# Notebook: nanobody substitutions against a DUF4376 domain-containing protein

The target was a DUF4376 domain-containing protein from Phenylobacterium deserti, and the binder was a nanobody. Both chains are numbered sequentially from their first residue.

Target sequence: MPQPFEAFRRRKLAEVNAAYAEYLAKGFPTAPFEGEPEPETLQCRHDTDRTNWISLQIACFATRDAGLEGELIPAPGIRCTSNRMYRITYGDALARLWVLFDQANAAQANFWRLKDAVRDCPTRQALNDIDLSEGWP

Starting nanobody, the first baseline: QVQLVESGGGLVQVGGSLRLSCVVSGSIFSTSVVGWYRQAPGKRREMVADIFNNGETAYAGSVKGRFTISRDNAKKTSYLQMNNVKPEDTGVYYCRLLNRNQYWGQGTQVTVSS

Predicted complex (target, then binder):
Amino acid sequence: MPQPFEAFRRRKLAEVNAAYAEYLAKGFPTAPFEGEPEPETLQCRHDTDRTNWISLQIACFATRDAGLEGELIPAPGIRCTSNRMYRITYGDALARLWVLFDQANAAQANFWRLKDAVRDCPTRQALNDIDLSEGWP
Amino acid sequence: QVQLVESGGGLVQVGGSLRLSCVVSGSIFSTSVVGWYRQAPGKRREMVADIFNNGETAYAGSVKGRFTISRDNAKKTSYLQMNNVKPEDTGVYYCRLLNRNQYWGQGTQVTVSS
């Protein structure tokens, strides 16, 4: 039968997983698009979302080598969590993807840090002291 | 608040060089993408160069090989070195700071004369 401490540790790990999922569910802010006053957010919750963004990033790098950064990305463009879609230039898309991945990677790093902290805790008191709200970008 | 101040614009002869500066007030500089954009009369504002927070760069095809963007995080300043300028480089050059939000400077005029 599992020790009470290990059951408590497993519960804390589940809370870390939930904190990460909750953080990602908020979306990642991206600056208002030119001519549009409304702020927007981009969805990057899991591997599928990230893969879709990486596909766009690959296209952006290809246009950079060809000198096509000023051309519009293919319709329908970038879809935001608002369901609004924006055809922006490849150059602008690349810059926004850098901002997105910088934030998404920082969130993932904090998630790993918290998981490791929980796994490495020697006592129930140390587990209780782990602040799940700390370190998110 | 975040403010961006461009400087270094002016008249430059065709084939000449000019260096633009963008000084940023605010702690977000080091975590932001810094860009230079330009707008010629009657045209849309268009990308010239971006420099990412890790130092990687991107250039419009029309300036690649002639312009160099750089940044100095300690001084919160970005530079655009414009070499071998052409008449089509004439316009107002804007500094852009991009993170979760977007900030623009007021612009600096560059005029290329023969």
């Amino acid at each position: 039968m599992p020790q009470p401490f290990e059951a408590f540790r497993r519960r804390k790990l589940a809370e870390v997983n939930a904190a990460y999922a909750e953080y990602l569910a908020k979306g990642f802010p991206t600056a208002p698009f030119e001519g549009e006053p409304e702020p927007e957010t981009l969805q990057c919750r899991h591997d599928t979302d990230r893969t879709n963004w990486i596909s766009l990033q690959i296209a952006c790098f290809a246009t950079r080598d060809a000198g096509l950064e000023g051309e519009l990305i293919p319709a329908p463009g970038i879809r935001c969590t608002s369901n609004r879609m924006y055809r922006i230039t490849y150059g602008d898309a690349l810059a926004r993807l850098w901002v997105l991945f910088d934030q998404a990677n920082a969130a993932q790093a904090n998630f790993w840090r918290l998981k490791d902290a929980v796994r490495d805790c020697p006592t129930r008191q140390a587990l209780n002291d782990i602040d799940l709200s700390e370190g998110w970008p | 608040q975040v403010q961006l101040v461009e400087s270094g614009g002016g008249l430059v002869q065709v084939g000449g060089s000019l260096r633009l500066s963008c000084v940023v007030s605010g702690s977000i500089f080091s975590t932001s993408v810094v860009g230079w954009y330009r707008q010629a009369p009657g045209k849309r504002r268009e990308m010239v160069a971006d420099i990412f927070n890790n130092g990687e760069t991107a250039y419009a095809g029309s300036v690649k090989g002639r312009f160099t963007i750089s940044r100095d995080n300690a001084k919160k300043t970005s530079y655009l070195q414009m070499n071998n300028v052409k008449p089509e480089d004439t316009g107002v050059y804007y500094c852009r700071l991009l993170n979760r939000n977007q900030y623009w400077g007021q612009g600096t005029q560059v005029t290329v004369s023969s």

Structures and binding outcomes alike are predictions: a computer model built each interface and judged it, and nothing here was measured.

## Phe52Leu

If Phe52Leu is made, the binder is predicted to bind the target worse. In the baseline, Phe52 in CDR2 lay against target Leu94, Ala95 and Trp98. The model found no reliable placement for Leu52. Leucine is also nonpolar, but it is smaller and lacks the aromatic ring, so it probably covered this surface less well. The baseline was kept.

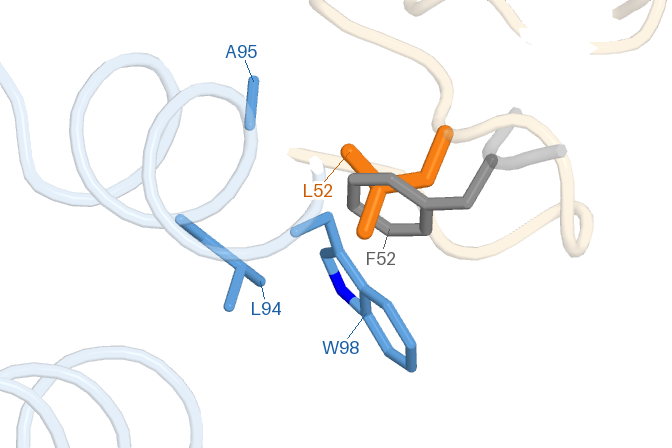
Close-up of Phe52Leu with target Leu94, Ala95 and Trp98; the old side chain is gray, the new one orange and the target's residues blue. The close-ups each come from a single predicted structure, whose polar contacts are dashed; only those that persist from model to model count as bonds in the text.

## Asn99Trp with Asn101Ile

Asn99Trp with Asn101Ile: a worse binder, by prediction. Both CDR3 asparagines made only light contact in the baseline, Asn99 with target Ala31 and Val99, Asn101 with Ala31. Neither replacement was placed with confidence. Two larger nonpolar side chains may have fitted poorly here, but the mutant cannot show which one did the harm. The baseline stayed unchanged.

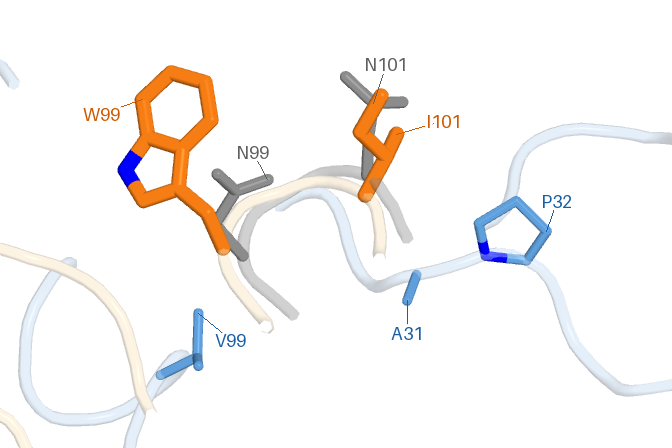
Close-up of Asn99Trp and Asn101Ile with target Ala31, Pro32 and Val99.

## Asn101Asp

The mutant carrying Asn101Asp was predicted to match the baseline in binding the target. Asn101 had only brushed target Ala31, and Asp101 did the same. The two side chains are similar in size, and the added negative charge found no partner on the target, which probably explains the small effect. The substitution was not carried forward.

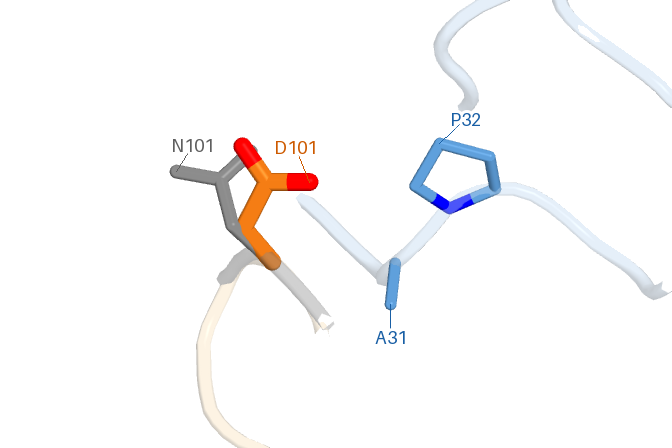
Close-up of Asn101Asp with target Ala31 and Pro32.

## Phe52Glu

Were the binder to take on Phe52Glu, the predicted result would be a loss of binding. Phe52 again started against target Leu94, Ala95 and Trp98, and Glu52 had no dependable position. A charged side chain is a poor match for this largely nonpolar patch, which likely accounts for the loss. The baseline was retained.

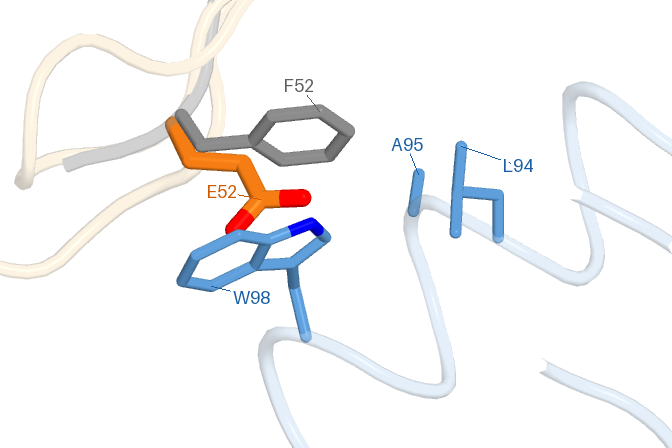
Close-up of Phe52Glu, laid onto the earlier design's pose, with target Leu94, Ala95 and Trp98.

## Gln102Glu

Against the target, the Gln102Glu mutant was predicted to perform worse than the baseline. Gln102, in CDR3, had touched target Ala31 and Pro32 lightly, and the model could not settle Glu102 in place. The substitution mainly exchanges a neutral polar group for a negative charge, and nonpolar neighbors offer that charge little compensation. That is a tentative reading, since the original contacts were slight. The baseline did not change.

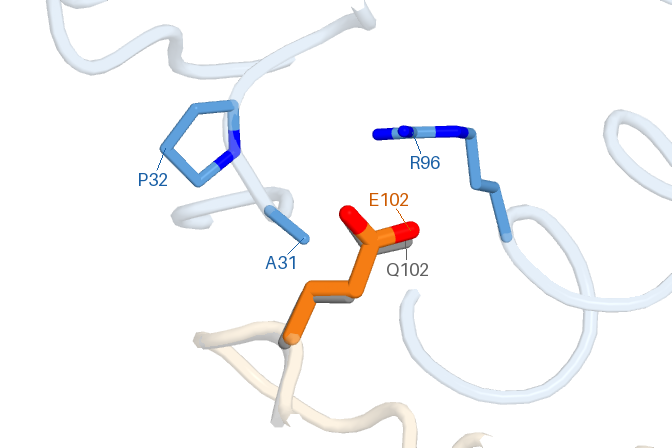
Close-up of Gln102Glu with target Ala31, Pro32 and Arg96.

## Tyr59Gly with Leu98Glu

If Tyr59Gly and Leu98Glu are made together, the binder is predicted to bind the target worse. Tyr59 in CDR2 had grazed target Glu69, while binder Leu98 in CDR3 packed against target Ala95, Arg96 and Val99. Neither new residue had a trustworthy pose. Putting a charge in place of nonpolar Leu98 may have cost more than trimming a lightly used tyrosine, but the pair leaves this unresolved. The baseline held.

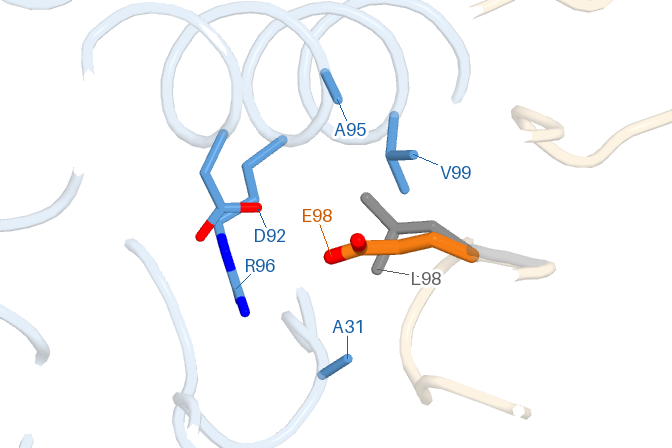
Close-up of Leu98Glu, laid onto the earlier design's pose, with target Ala31, Asp92, Ala95, Arg96 and Val99.

## Arg100Thr with Asn101Asp

Arg100Thr with Asn101Asp: a better binder, by prediction. In CDR3, Arg100 had packed on target Pro29 and Gln103, and its side chain had hydrogen-bonded to Gln103 and to the backbone of Pro137. Thr100 gave up those hydrogen bonds but kept the Pro29 contact and a backbone-to-backbone hydrogen bond with Ala31. Asp101 lightly touched Ala31 and Pro32.

Elsewhere, binder Val33 and Asn53 gained contact with target Trp98, Asn53 also hydrogen-bonding to it, while Glu56 lost its contact there. The shorter Thr100 may have allowed a better overall fit. Asn101Asp alone had made little difference to the starting design, but Arg100Thr was not tested alone. Both substitutions entered the new baseline.

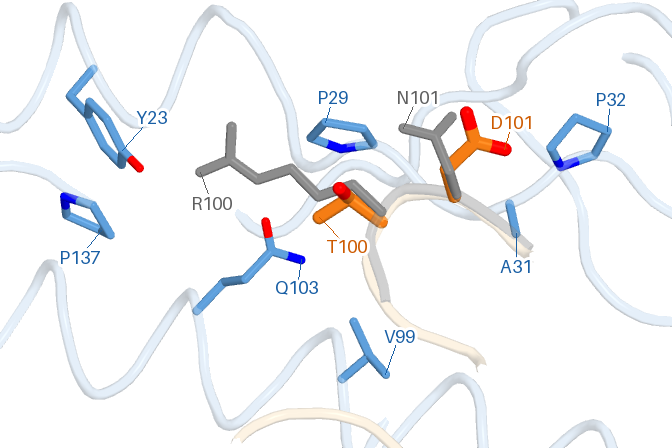
Close-up of Arg100Thr and Asn101Asp with target Tyr23, Pro29, Ala31, Pro32, Val99, Gln103 and Pro137.

## Leu98Tyr with Asn99Trp

The mutant carrying Leu98Tyr and Asn99Trp was predicted to fall far below the baseline in binding the target. Binder Leu98 had packed on target Ala95, Arg96 and Val99, beside an Asn99 that only skimmed Ala31 and Val99. Neither aromatic replacement was confidently placed. Tyr98 is bulkier and more polar than leucine, so it may have disturbed the packing, though Trp99 could share the blame. The baseline was left as it was.

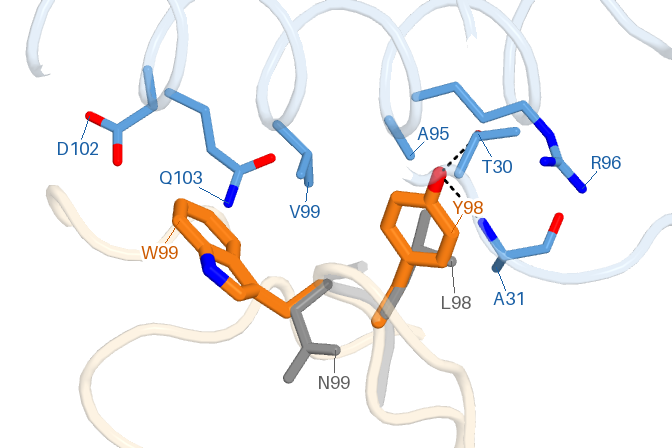
Close-up of Leu98Tyr and Asn99Trp with target Thr30, Ala31, Ala95, Arg96, Val99, Asp102 and Gln103.

## Asn99Tyr

Were the binder to take on Asn99Tyr, the predicted result would be an improvement in binding. Asn99 had barely met target Ala31 and Val99. Tyr99 instead packed against Trp98, Val99, Asp102 and Gln103, and hydrogen-bonded to Asp102. Tyrosine combines an aromatic ring with a polar hydroxyl, which plausibly suits this mixed surface. Asn99Tyr joined the baseline.

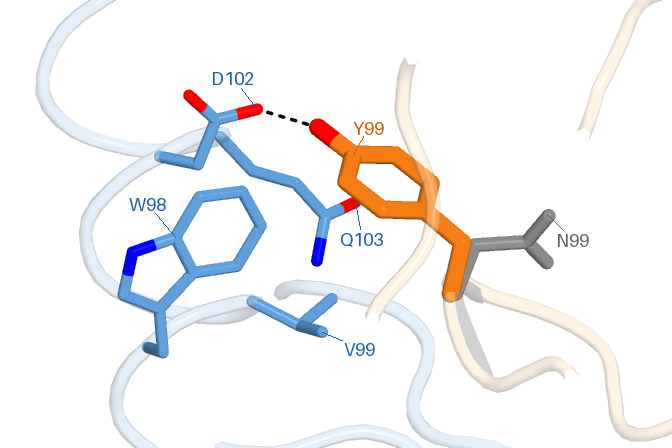
Close-up of Asn99Tyr with target Trp98, Val99, Asp102 and Gln103.

## Val33Arg with Tyr59Gln

Against the target, the mutant with Val33Arg and Tyr59Gln was predicted to perform far worse than the baseline. Val33 in CDR1 had packed on target Trp98, and Tyr59 had lightly touched Glu69. The model gave no firm position for either replacement. A long, charged arginine in place of compact, nonpolar Val33 is the likelier source of trouble, but the two effects were not separated. The baseline remained in place.

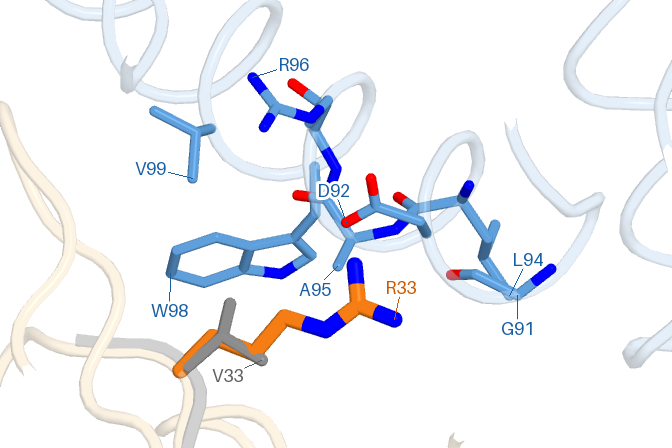
Close-up of Val33Arg, laid onto the earlier design's pose, with target Gly91, Asp92, Leu94, Ala95, Arg96, Trp98 and Val99.

## Thr57Trp with Gln102Tyr

If Thr57Trp and Gln102Tyr are made together, the binder is predicted to bind the target worse. Thr57 in CDR2 had brushed target Arg64; Trp57 formed a backbone hydrogen bond to it. In CDR3, Gln102 had hydrogen-bonded through its side chain to the backbone of Pro32, whereas Tyr102 only packed on that proline. Losing this polar contact may have contributed, but the pair does not isolate it. The baseline stood.

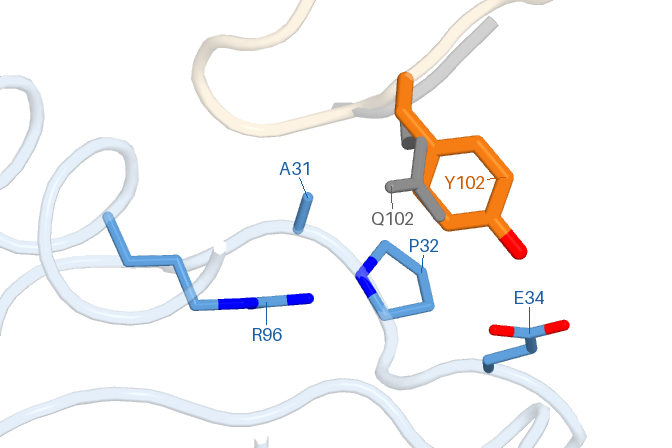
Close-up of Gln102Tyr with target Ala31, Pro32, Glu34 and Arg96.

## Glu56Gly with Leu98Lys

Glu56Gly with Leu98Lys: a far worse binder, by prediction. In this baseline, Glu56 in CDR2 formed a salt bridge with target Arg64, and binder Leu98 packed on Ala95, Arg96 and Val99. Neither substituted residue had a dependable pose. Glycine cannot replace the charge pairing, and lysine puts a positive charge where a nonpolar side chain had packed. Either change could have hurt. Neither was kept.

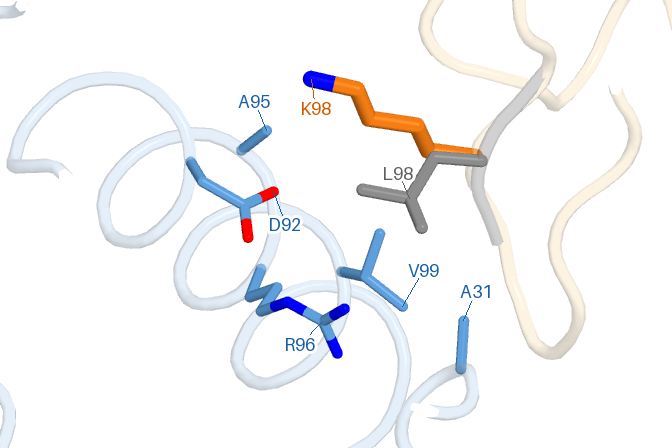
Close-up of Leu98Lys, laid onto the earlier design's pose, with target Ala31, Asp92, Ala95, Arg96 and Val99.

## Asn53Ser with Ala58Asp

The mutant carrying Asn53Ser and Ala58Asp was predicted to outperform the baseline in binding the target. Both sites lie in CDR2. Asn53 had packed on target Trp98, while Ser53 hydrogen-bonded to it. Ala58 had packed on Arg64, while Asp58 packed on Leu94. Binder Lys64, in the framework, also gained a salt bridge with target Asp65. That new charge pairing may have helped, but the separate contributions are unknown. Both substitutions were carried forward.

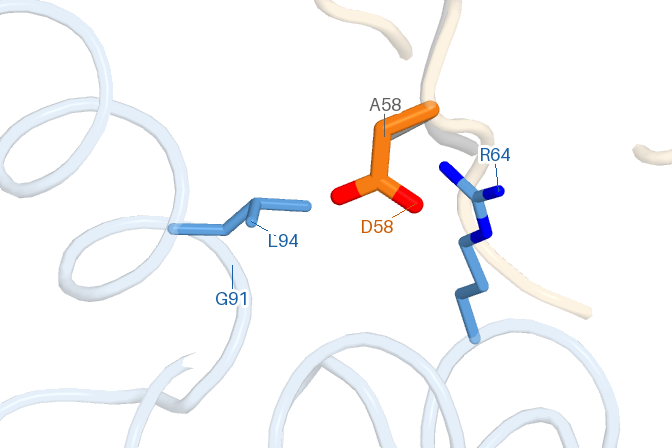
Close-up of Ala58Asp with target Arg64, Gly91 and Leu94.

## Asp50Tyr with Thr57Ser

Were the binder to take on Asp50Tyr and Thr57Ser, the predicted result would be a large loss of binding. Asp50 in CDR2 had lightly touched target Gly91 and Ala95, and Thr57 had brushed Arg64. Neither new side chain was placed reliably. Tyrosine is much larger than aspartate and may have crowded the site, while threonine to serine is a modest change. Still, the pair was not split. The baseline was unchanged.

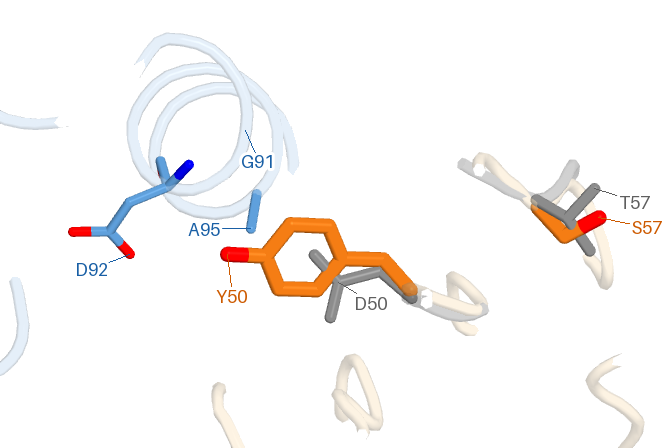
Close-up of Asp50Tyr and Thr57Ser, laid onto the earlier design's pose, with target Gly91, Asp92 and Ala95.

## Tyr59Glu

Against the target, the Tyr59Glu mutant was predicted to perform on par with the baseline. Tyr59 had only grazed target Glu69, and Glu59 kept no lasting contact with the target. With so little interaction to lose, a small effect is unsurprising. The baseline retained Tyr59.

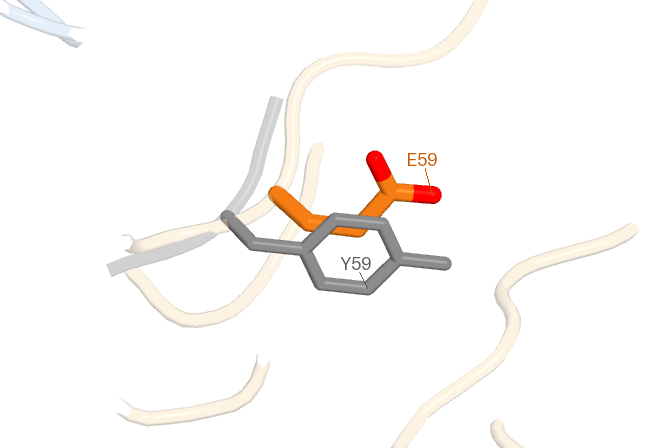
Close-up of Tyr59Glu, with no target residue close enough to be drawn.

## Asp58Thr with Tyr99Asn

If Asp58Thr and Tyr99Asn are made together, the binder is predicted to bind the target far worse. Asp58 had packed on target Leu94; Thr58 moved to Arg64, and the salt bridge between binder Lys64 and target Asp65 disappeared. Tyr99 had packed on Val99, Asp102 and Gln103 and hydrogen-bonded to Asp102, but Asn99 only skimmed Ala31 and Val99. Lost aromatic packing and lost charge pairing may both have mattered. The baseline was kept.

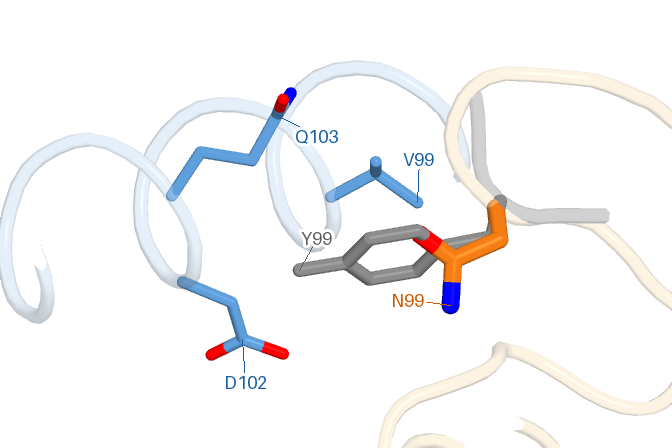
Close-up of Tyr99Asn with target Val99, Asp102 and Gln103.

## Thr31Ala with Phe52Leu

Thr31Ala with Phe52Leu: a far worse binder, by prediction. Thr31 in CDR1 had slight contact with target Asp102, which Ala31 lost. Phe52 had covered Leu94, Ala95 and Trp98; Leu52 reached only Trp98. Asp58 also left Leu94 and sat near like-charged Glu69, and binder Leu98 lost Val99.

Val33 gained packing on Ala95, and Glu56 gained a salt bridge with Arg64, but these did not rescue the prediction. The reduced nonpolar coverage by Leu52 is a plausible cause, though not an isolated one. Neither substitution was adopted.

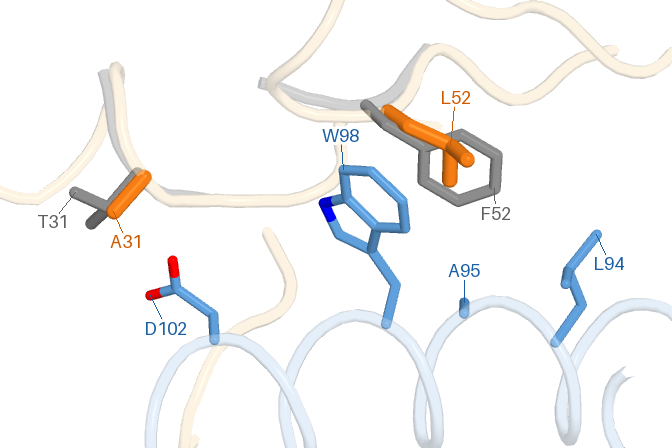
Close-up of Phe52Leu and Thr31Ala with target Leu94, Ala95, Trp98 and Asp102.

## The resulting design

The best design was the baseline carrying Asn53Ser, Ala58Asp, Asn99Tyr, Arg100Thr and Asn101Asp. It was predicted to bind far better than the starting nanobody, with a confidently modelled interface.

Final nanobody: QVQLVESGGGLVQVGGSLRLSCVVSGSIFSTSVVGWYRQAPGKRREMVADIFSNGETDYAGSVKGRFTISRDNAKKTSYLQMNNVKPEDTGVYYCRLLYTDQYWGQGTQVTVSS

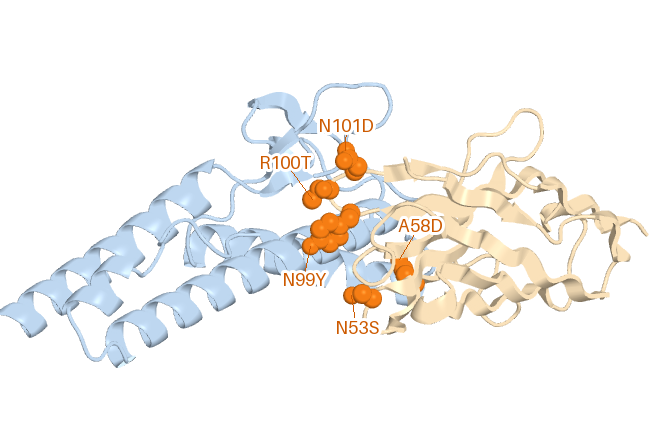
The whole final complex, with the target pale blue, the binder pale orange and the side chains that differ from the start shown as orange spheres.

## What this target wants from a binder

The predictions favor a nonpolar core flanked by polar and charged contacts. Phe52 should stay: leucine and glutamate each lowered predicted binding when tested alone. Binder Leu98 packs on target Ala95, Arg96 and Val99; glutamate, tyrosine and lysine there all appeared in losing pairs, so keeping leucine is prudent rather than proven. Val33 against target Trp98 deserves similar caution.

At position 99, tyrosine has the clearest support, pairing aromatic packing with a hydrogen bond to target Asp102. Tryptophan occurred only in losing pairs, so aromaticity alone may not suffice. Thr100 is favored alongside Asp101, which was neutral alone in the starting design. Gln102 is best kept, since glutamate alone was unfavorable.

Around the rim, Ser53 and Asp58 are favored together, accompanied by the Lys64 salt bridge to target Asp65. Binder Arg96 also pairs with target Asp92, but its replacement was never tested. Asp50 and Glu56 are safer unchanged, though their substitutions were tested only in pairs. Position 59 tolerated glutamate, making it a less critical contact. Above all, the predictions advise against putting charge in place of Phe52 or trading away its broad aromatic coverage.